A protein surface that mixes greasy side chains with positive charges sets a binder two tasks: shield the hydrocarbon from water, and leave the charges either solvated or paired. This site on a cupin type-2 domain-containing protein posed both, with helices and loops rich in leucine and isoleucine next to arginines and lysines.

The target sequence: MEQTVTNRVTGEQITFIETAKDTKGEYLLIEVALPPHGKGPPLHIHDRFEEEFEVISGKLTVTLGKTNHILVAGERRIAPMKTPHTFTNNDDDPVVFRVRLTPPSQFEQSVRIHYGLMEDGLTDAKGNPKLLAHTALVLLLQNTLIAGIPLWIQRSIFGLIVKRAHKRGLYEALEKYTGETV

The starting design, a helical minibinder of 71 residues: SEAPVEAMAAQLAELRSEKADRKEMIAALRPLRDYVEKHGFKFEGDGDFDKFVRAFLKALEELEAQEAAQQ

All the structures and changes in binding described here were computed, not measured. Each mutant was made from the best design so far, called the parent, and compared with it.

With E14Y, in the binder's first helix, predicted engagement with the target faded sharply. E14 had made a backbone hydrogen bond to target R168, and the mutant could not be placed reliably. Tyrosine has the same backbone, so the cause may have been added bulk or the loss of a negative charge near that arginine.

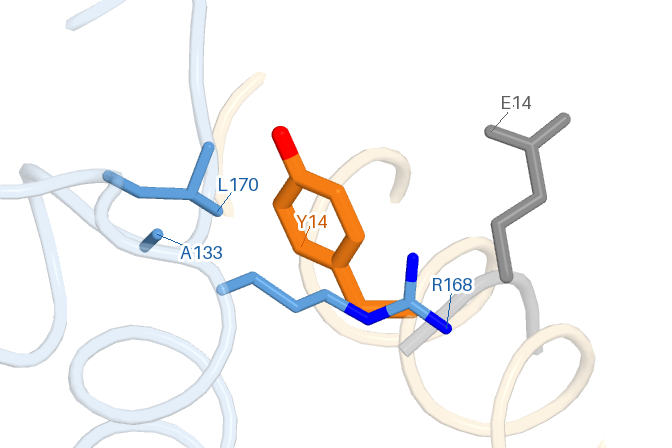
E14Y laid onto the parent's pose, with the old side chain gray, the new one orange and target A133, R168 and L170 blue. Dashes in these pictures mark polar contacts in a single prediction; the text follows the consensus of the predictions, so the two can differ.

Under M25L, in the second helix, the modelled interaction was essentially unaffected. Leucine rested against target L160 just as methionine had, and binder L15 picked up target A165. One hydrophobic side chain apparently stood in for another, and the parent was kept.

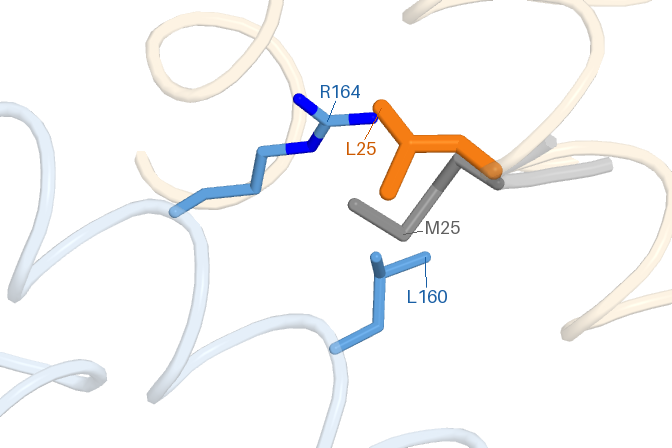
M25L beside target L160 and R164.

The prediction for D21E, also in the second helix, was that binding stayed about the same. Aspartate had formed a salt bridge with target R164, and the longer glutamate reached K167 and R168 as well, while binder E14 lost its backbone hydrogen bond. The extra ion pairs may have gained little over contact with water, and D21 stayed.

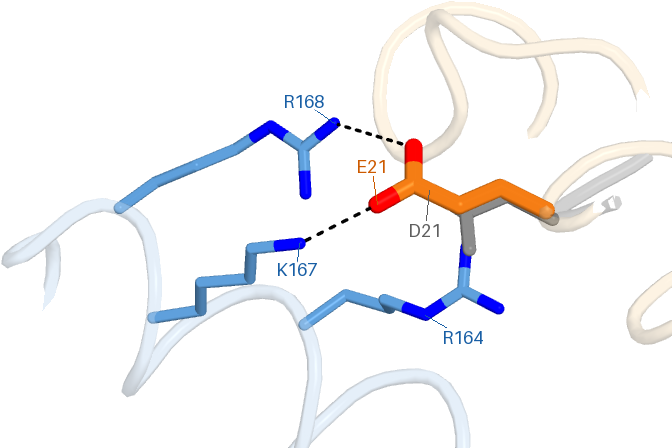
D21E with target R164, K167 and R168.

The L32F mutant was predicted to be a much weaker binder than its parent. On the second helix, L32 had nestled among target I149, I153 and I157. Phenylalanine gave no dependable binding arrangement, suggesting that a large, flat ring fitted this isoleucine cluster poorly despite being hydrophobic.

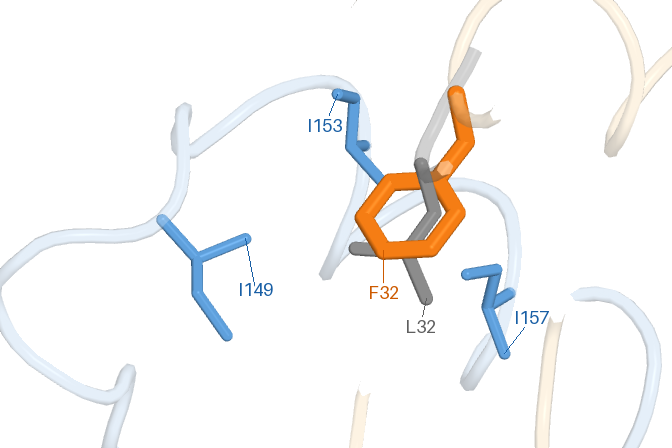
L32F among target I149, I153 and I157.

One turn further along, Y35T greatly reduced predicted binding. Tyrosine had lain against target I149 and P150 and hydrogen-bonded to the backbone of G148. Threonine also has a hydroxyl, but was probably too short to reach that loop, and the binder's position became uncertain.

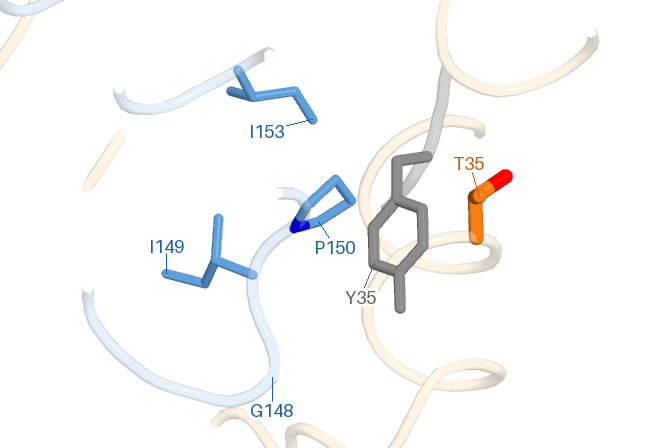
Y35T near target G148, I149, P150 and I153.

The computed effect of L12Y, judged against the parent, was a large reduction in binding. From the first helix, L12 had touched both L132 and I161 of the target. No trustworthy complex emerged with tyrosine, whose size and polar tip may both have been awkward between two aliphatic side chains.

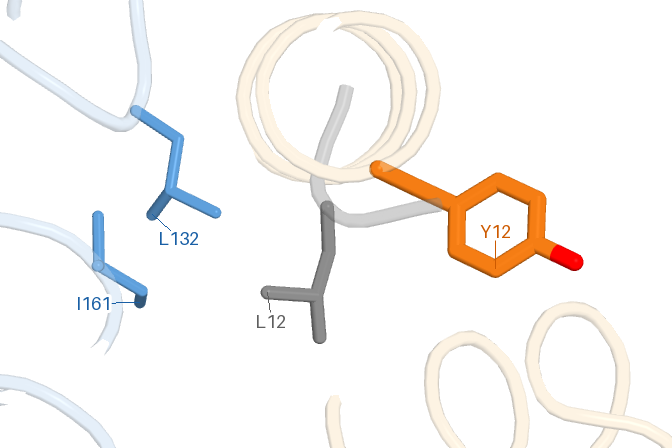
L12Y overlaid on the parent's pose, with target L132 and I161.

With L15D, expected engagement fell steeply. This first-helix leucine had contacted target I161 while its backbone hydrogen-bonded to R168, and the mutant had no clear placement. Aspartate offers little hydrocarbon, holds its charge close to the backbone and is a poor helix former, any of which could have contributed.

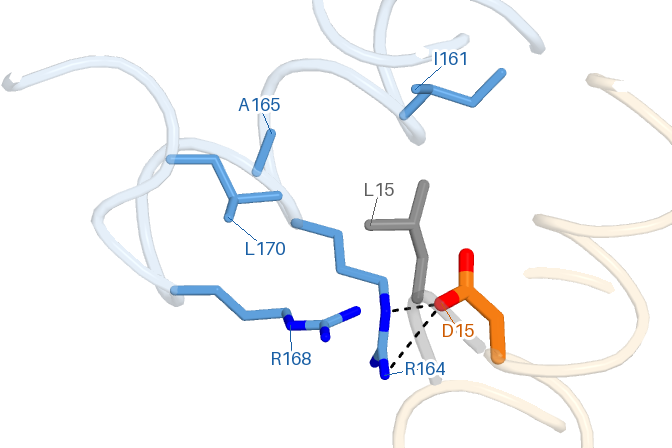
L15D with target I161, R164, A165, R168 and L170.

Under M25I, interaction with the target was predicted to be strongly disfavoured. Methionine's contact with target L160 gave way to a complex too uncertain to interpret. Since leucine had been tolerated here, shape was the likely problem: isoleucine branches right beside the backbone, which restricts how it can sit in a helix.

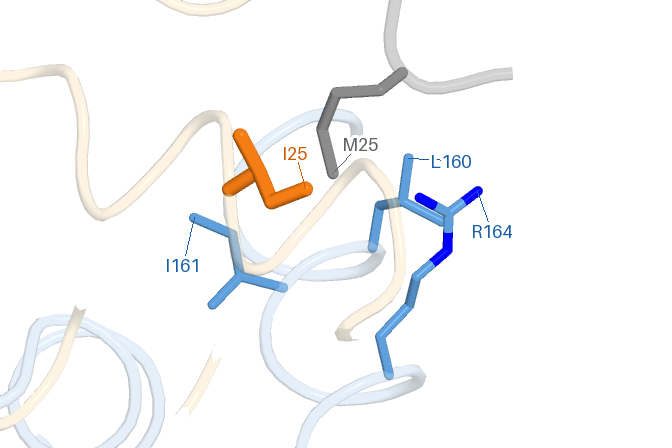
M25I laid onto the parent's pose beside target L160, I161 and R164.

The prediction was that L32Y weakened binding severely. As with phenylalanine, no reliable arrangement replaced leucine's fit against target I149, I153 and I157. With both aromatics faring badly, the ring was a likelier culprit than the hydroxyl.

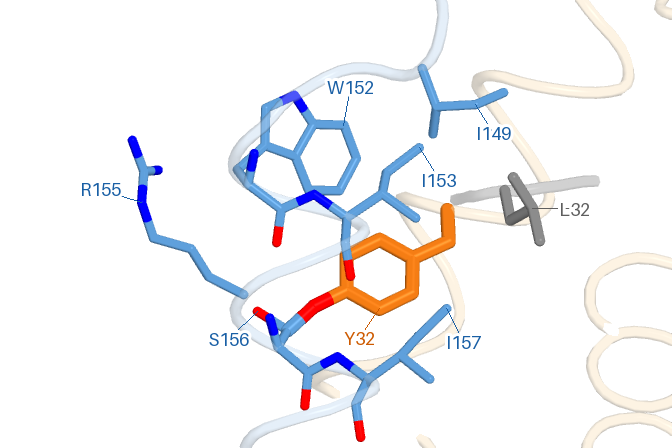
L32Y with nearby target residues, including I149, I153 and I157.

The A13V mutant, altered in the first helix, was by far the weaker predicted binder. Neither alanine nor valine kept a consistent contact with the target. Elsewhere, binder L15 traded target I161 for packing on R168, while binder M8 and M25 gained target L132 and R164, respectively. These shifts did not explain the drop, though valine's lower helix propensity might.

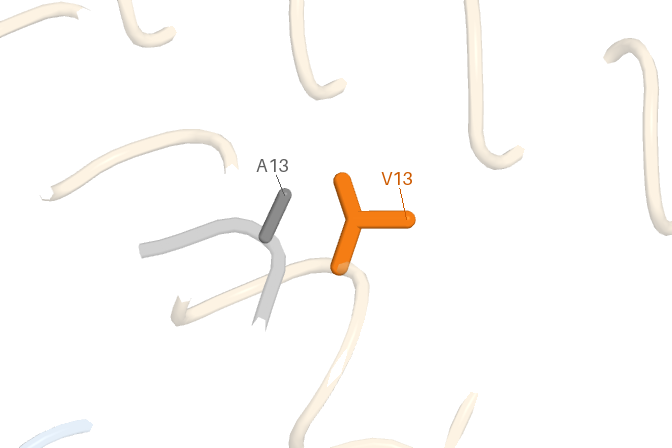
A13V, with no target residue close enough to draw.

In the third helix, F52L boosted predicted binding, and this mutant became the parent. Phenylalanine had leaned on target L132 and T135, whereas leucine met F158. Binder L15 and M25 gained packing on target R168 and R164, respectively, although binder D21 lost its salt bridge and Y35 lost target I149. The smaller side chain may have let the helices settle more comfortably.

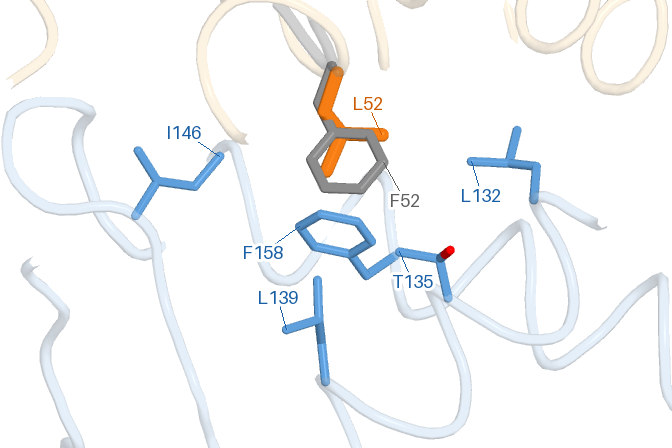
F52L with target L132, T135, L139, I146 and F158.

Against this new parent, the modelled effect of Y35G was a large loss of binding. Tyrosine had still held target P150 and the G148 backbone, and without it the binder found no convincing position. Glycine removed the side chain altogether and probably loosened the helix too.

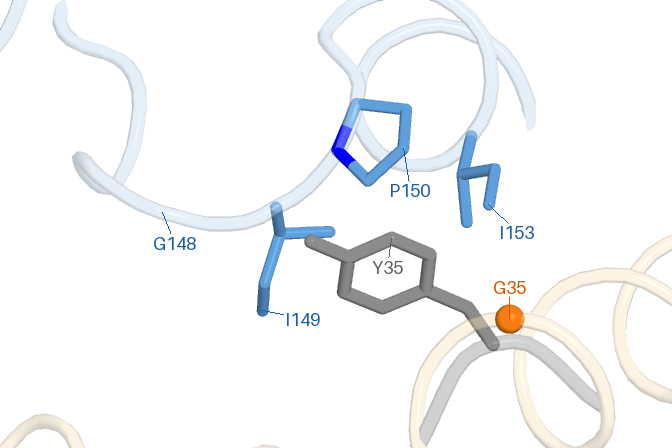
Y35G overlaid on the parent's pose near target G148, I149, P150 and I153.

With F49Y, in the third helix, predicted engagement faded. Phenylalanine had touched target P42, H44 and I146, and tyrosine kept only P42 and I146. Binder A28 gained target I157, but binder L15 lost packing on target R164 and R168, as did binder F41 on target G148. The added hydroxyl may have been costly to bury against these loops.

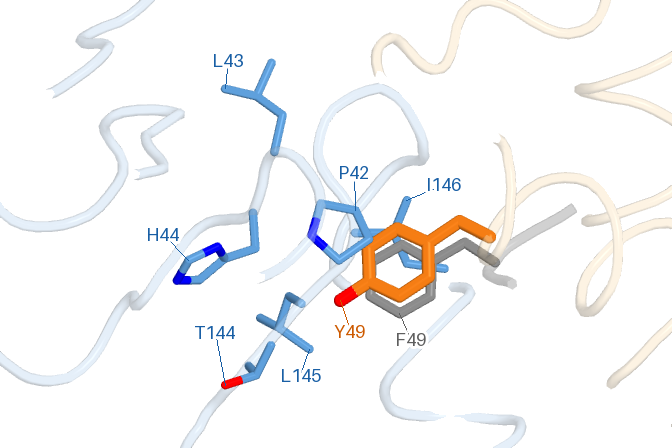
F49Y with nearby target residues, including P42, H44 and I146.

Under R16F, in the first helix, the computed interaction was favoured, and the mutation joined F52L in the parent. Arginine had only grazed target R164 and R168, both of like charge, while phenylalanine packed against L160, I161 and R164. Salt bridges formed from binder E14 to target R168 and from binder E18 and D21 to target R164. In exchange, E14 and D21 lost backbone hydrogen bonds, and binder L15 left target I161. Covering hydrophobic surface and removing a repulsion plausibly both helped.

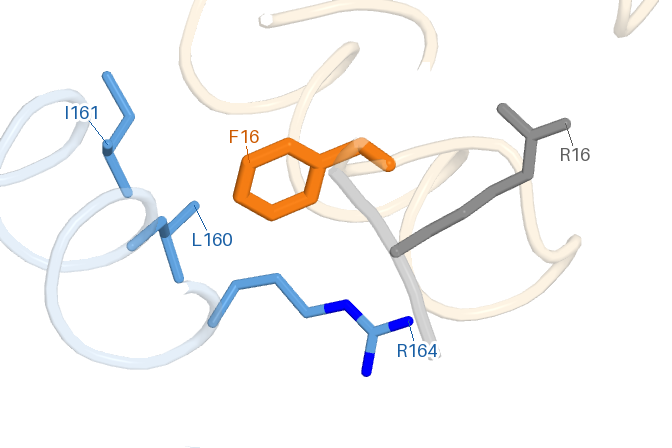
R16F beside target L160, I161 and R164.

The prediction for L15E was that binding barely changed, so the parent stood. Leucine by now lay along target R164 and R168, and glutamate kept that packing while forming salt bridges with both. However, binder E14 lost its own bridge to R168 and binder Q11 lost packing, perhaps offsetting the gains. Glutamate's reach and helix preference could explain the contrast with aspartate, but the parent also differed.

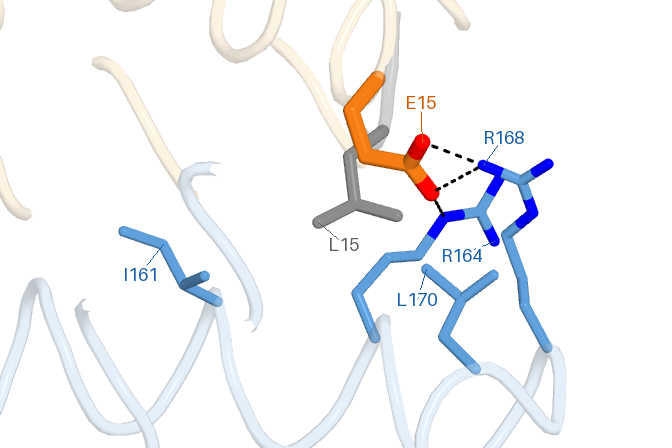
L15E with target I161, R164, R168 and L170.

The M25F mutant was modelled as neither stronger nor weaker than the parent, and was set aside. The ring extended methionine's contact with target L160 to I157 and I161, while binder Q11 lost packing on target L132. There was evidently room for bulk here, but no clear reward for it.

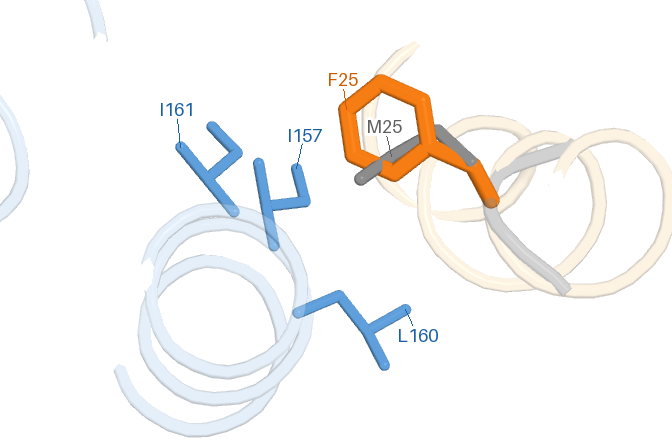
M25F with target I157, L160 and I161.

In the first helix, Q11E did not appreciably alter predicted binding and was not kept. Both side chains rested on target L131 and L132, but the hydrogen bonds moved from the target backbone at K130 and L132 to L132 and A133. Binder F56 also gained target L132. Either an amide or a carboxylate seemed able to serve this stretch of backbone.

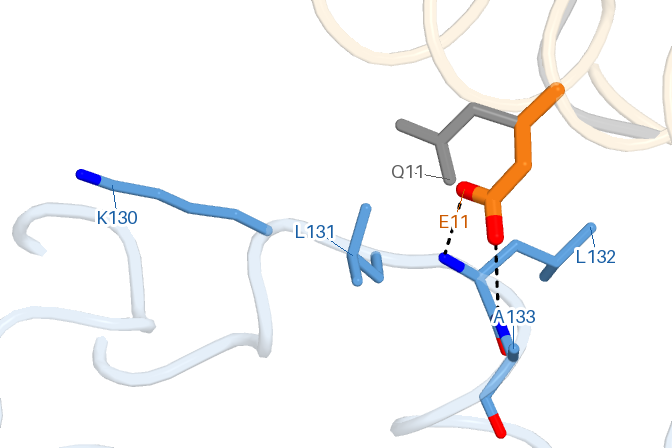
Q11E beside target K130, L131, L132 and A133.

The expected effect of A28L, in the second helix, was neutral. Alanine had only brushed target S156, I157 and L160, and leucine packed against them. The fuller contact brought no evident advantage, so the parent remained.

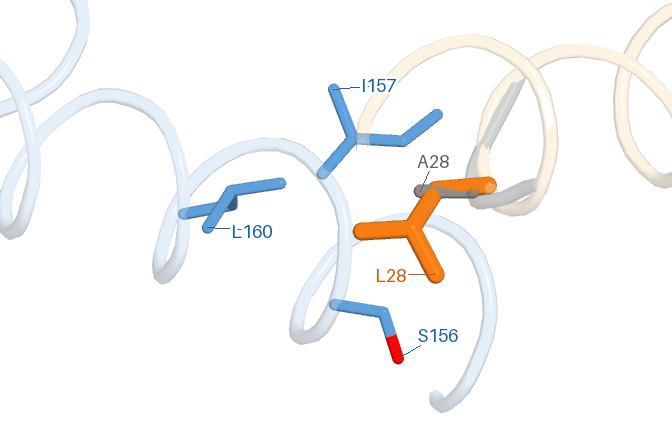
A28L with target S156, I157 and L160.

The best design overall was R16F/F52L, with a confidently modelled interface and far better predicted binding than the start: SEAPVEAMAAQLAELFSEKADRKEMIAALRPLRDYVEKHGFKFEGDGDFDKLVRAFLKALEELEAQEAAQQ

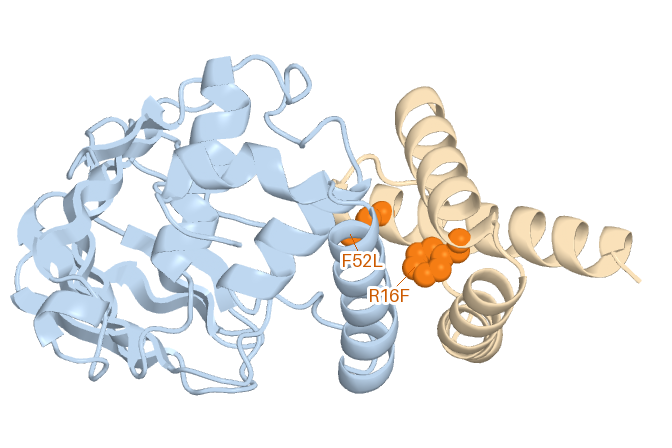
The final complex, with the target pale blue, the binder pale orange and the side chains of R16F/F52L as orange spheres.

For this target, the predictions favoured a hydrophobic face with carefully matched shapes. On the binder, that meant leucine at 12 against target L132 and I161, leucine at 32 in the isoleucine cluster, and leucine at 52 against target F158. Aromatics suited other binder positions: F16 over target L160 and I161, Y35 at the target's G148 to P150 loop, and F49 against target P42, H44 and I146. Binder P31, L29 and F56 also lined the interface but were never varied.

Around that face, the favoured design paired binder E14, E18 and D21 with target R164 and R168. There was latitude for glutamate at binder positions 11, 15 and 21, leucine or phenylalanine at 25, and leucine at 28, though added contacts alone did not improve predicted binding. The changes to avoid were aromatic rings at 32, tyrosine at 12, 14 or 49, a short side chain at 35, aspartate at 15, a return to arginine at 16, and beta-branched residues at helical positions 13 and 25.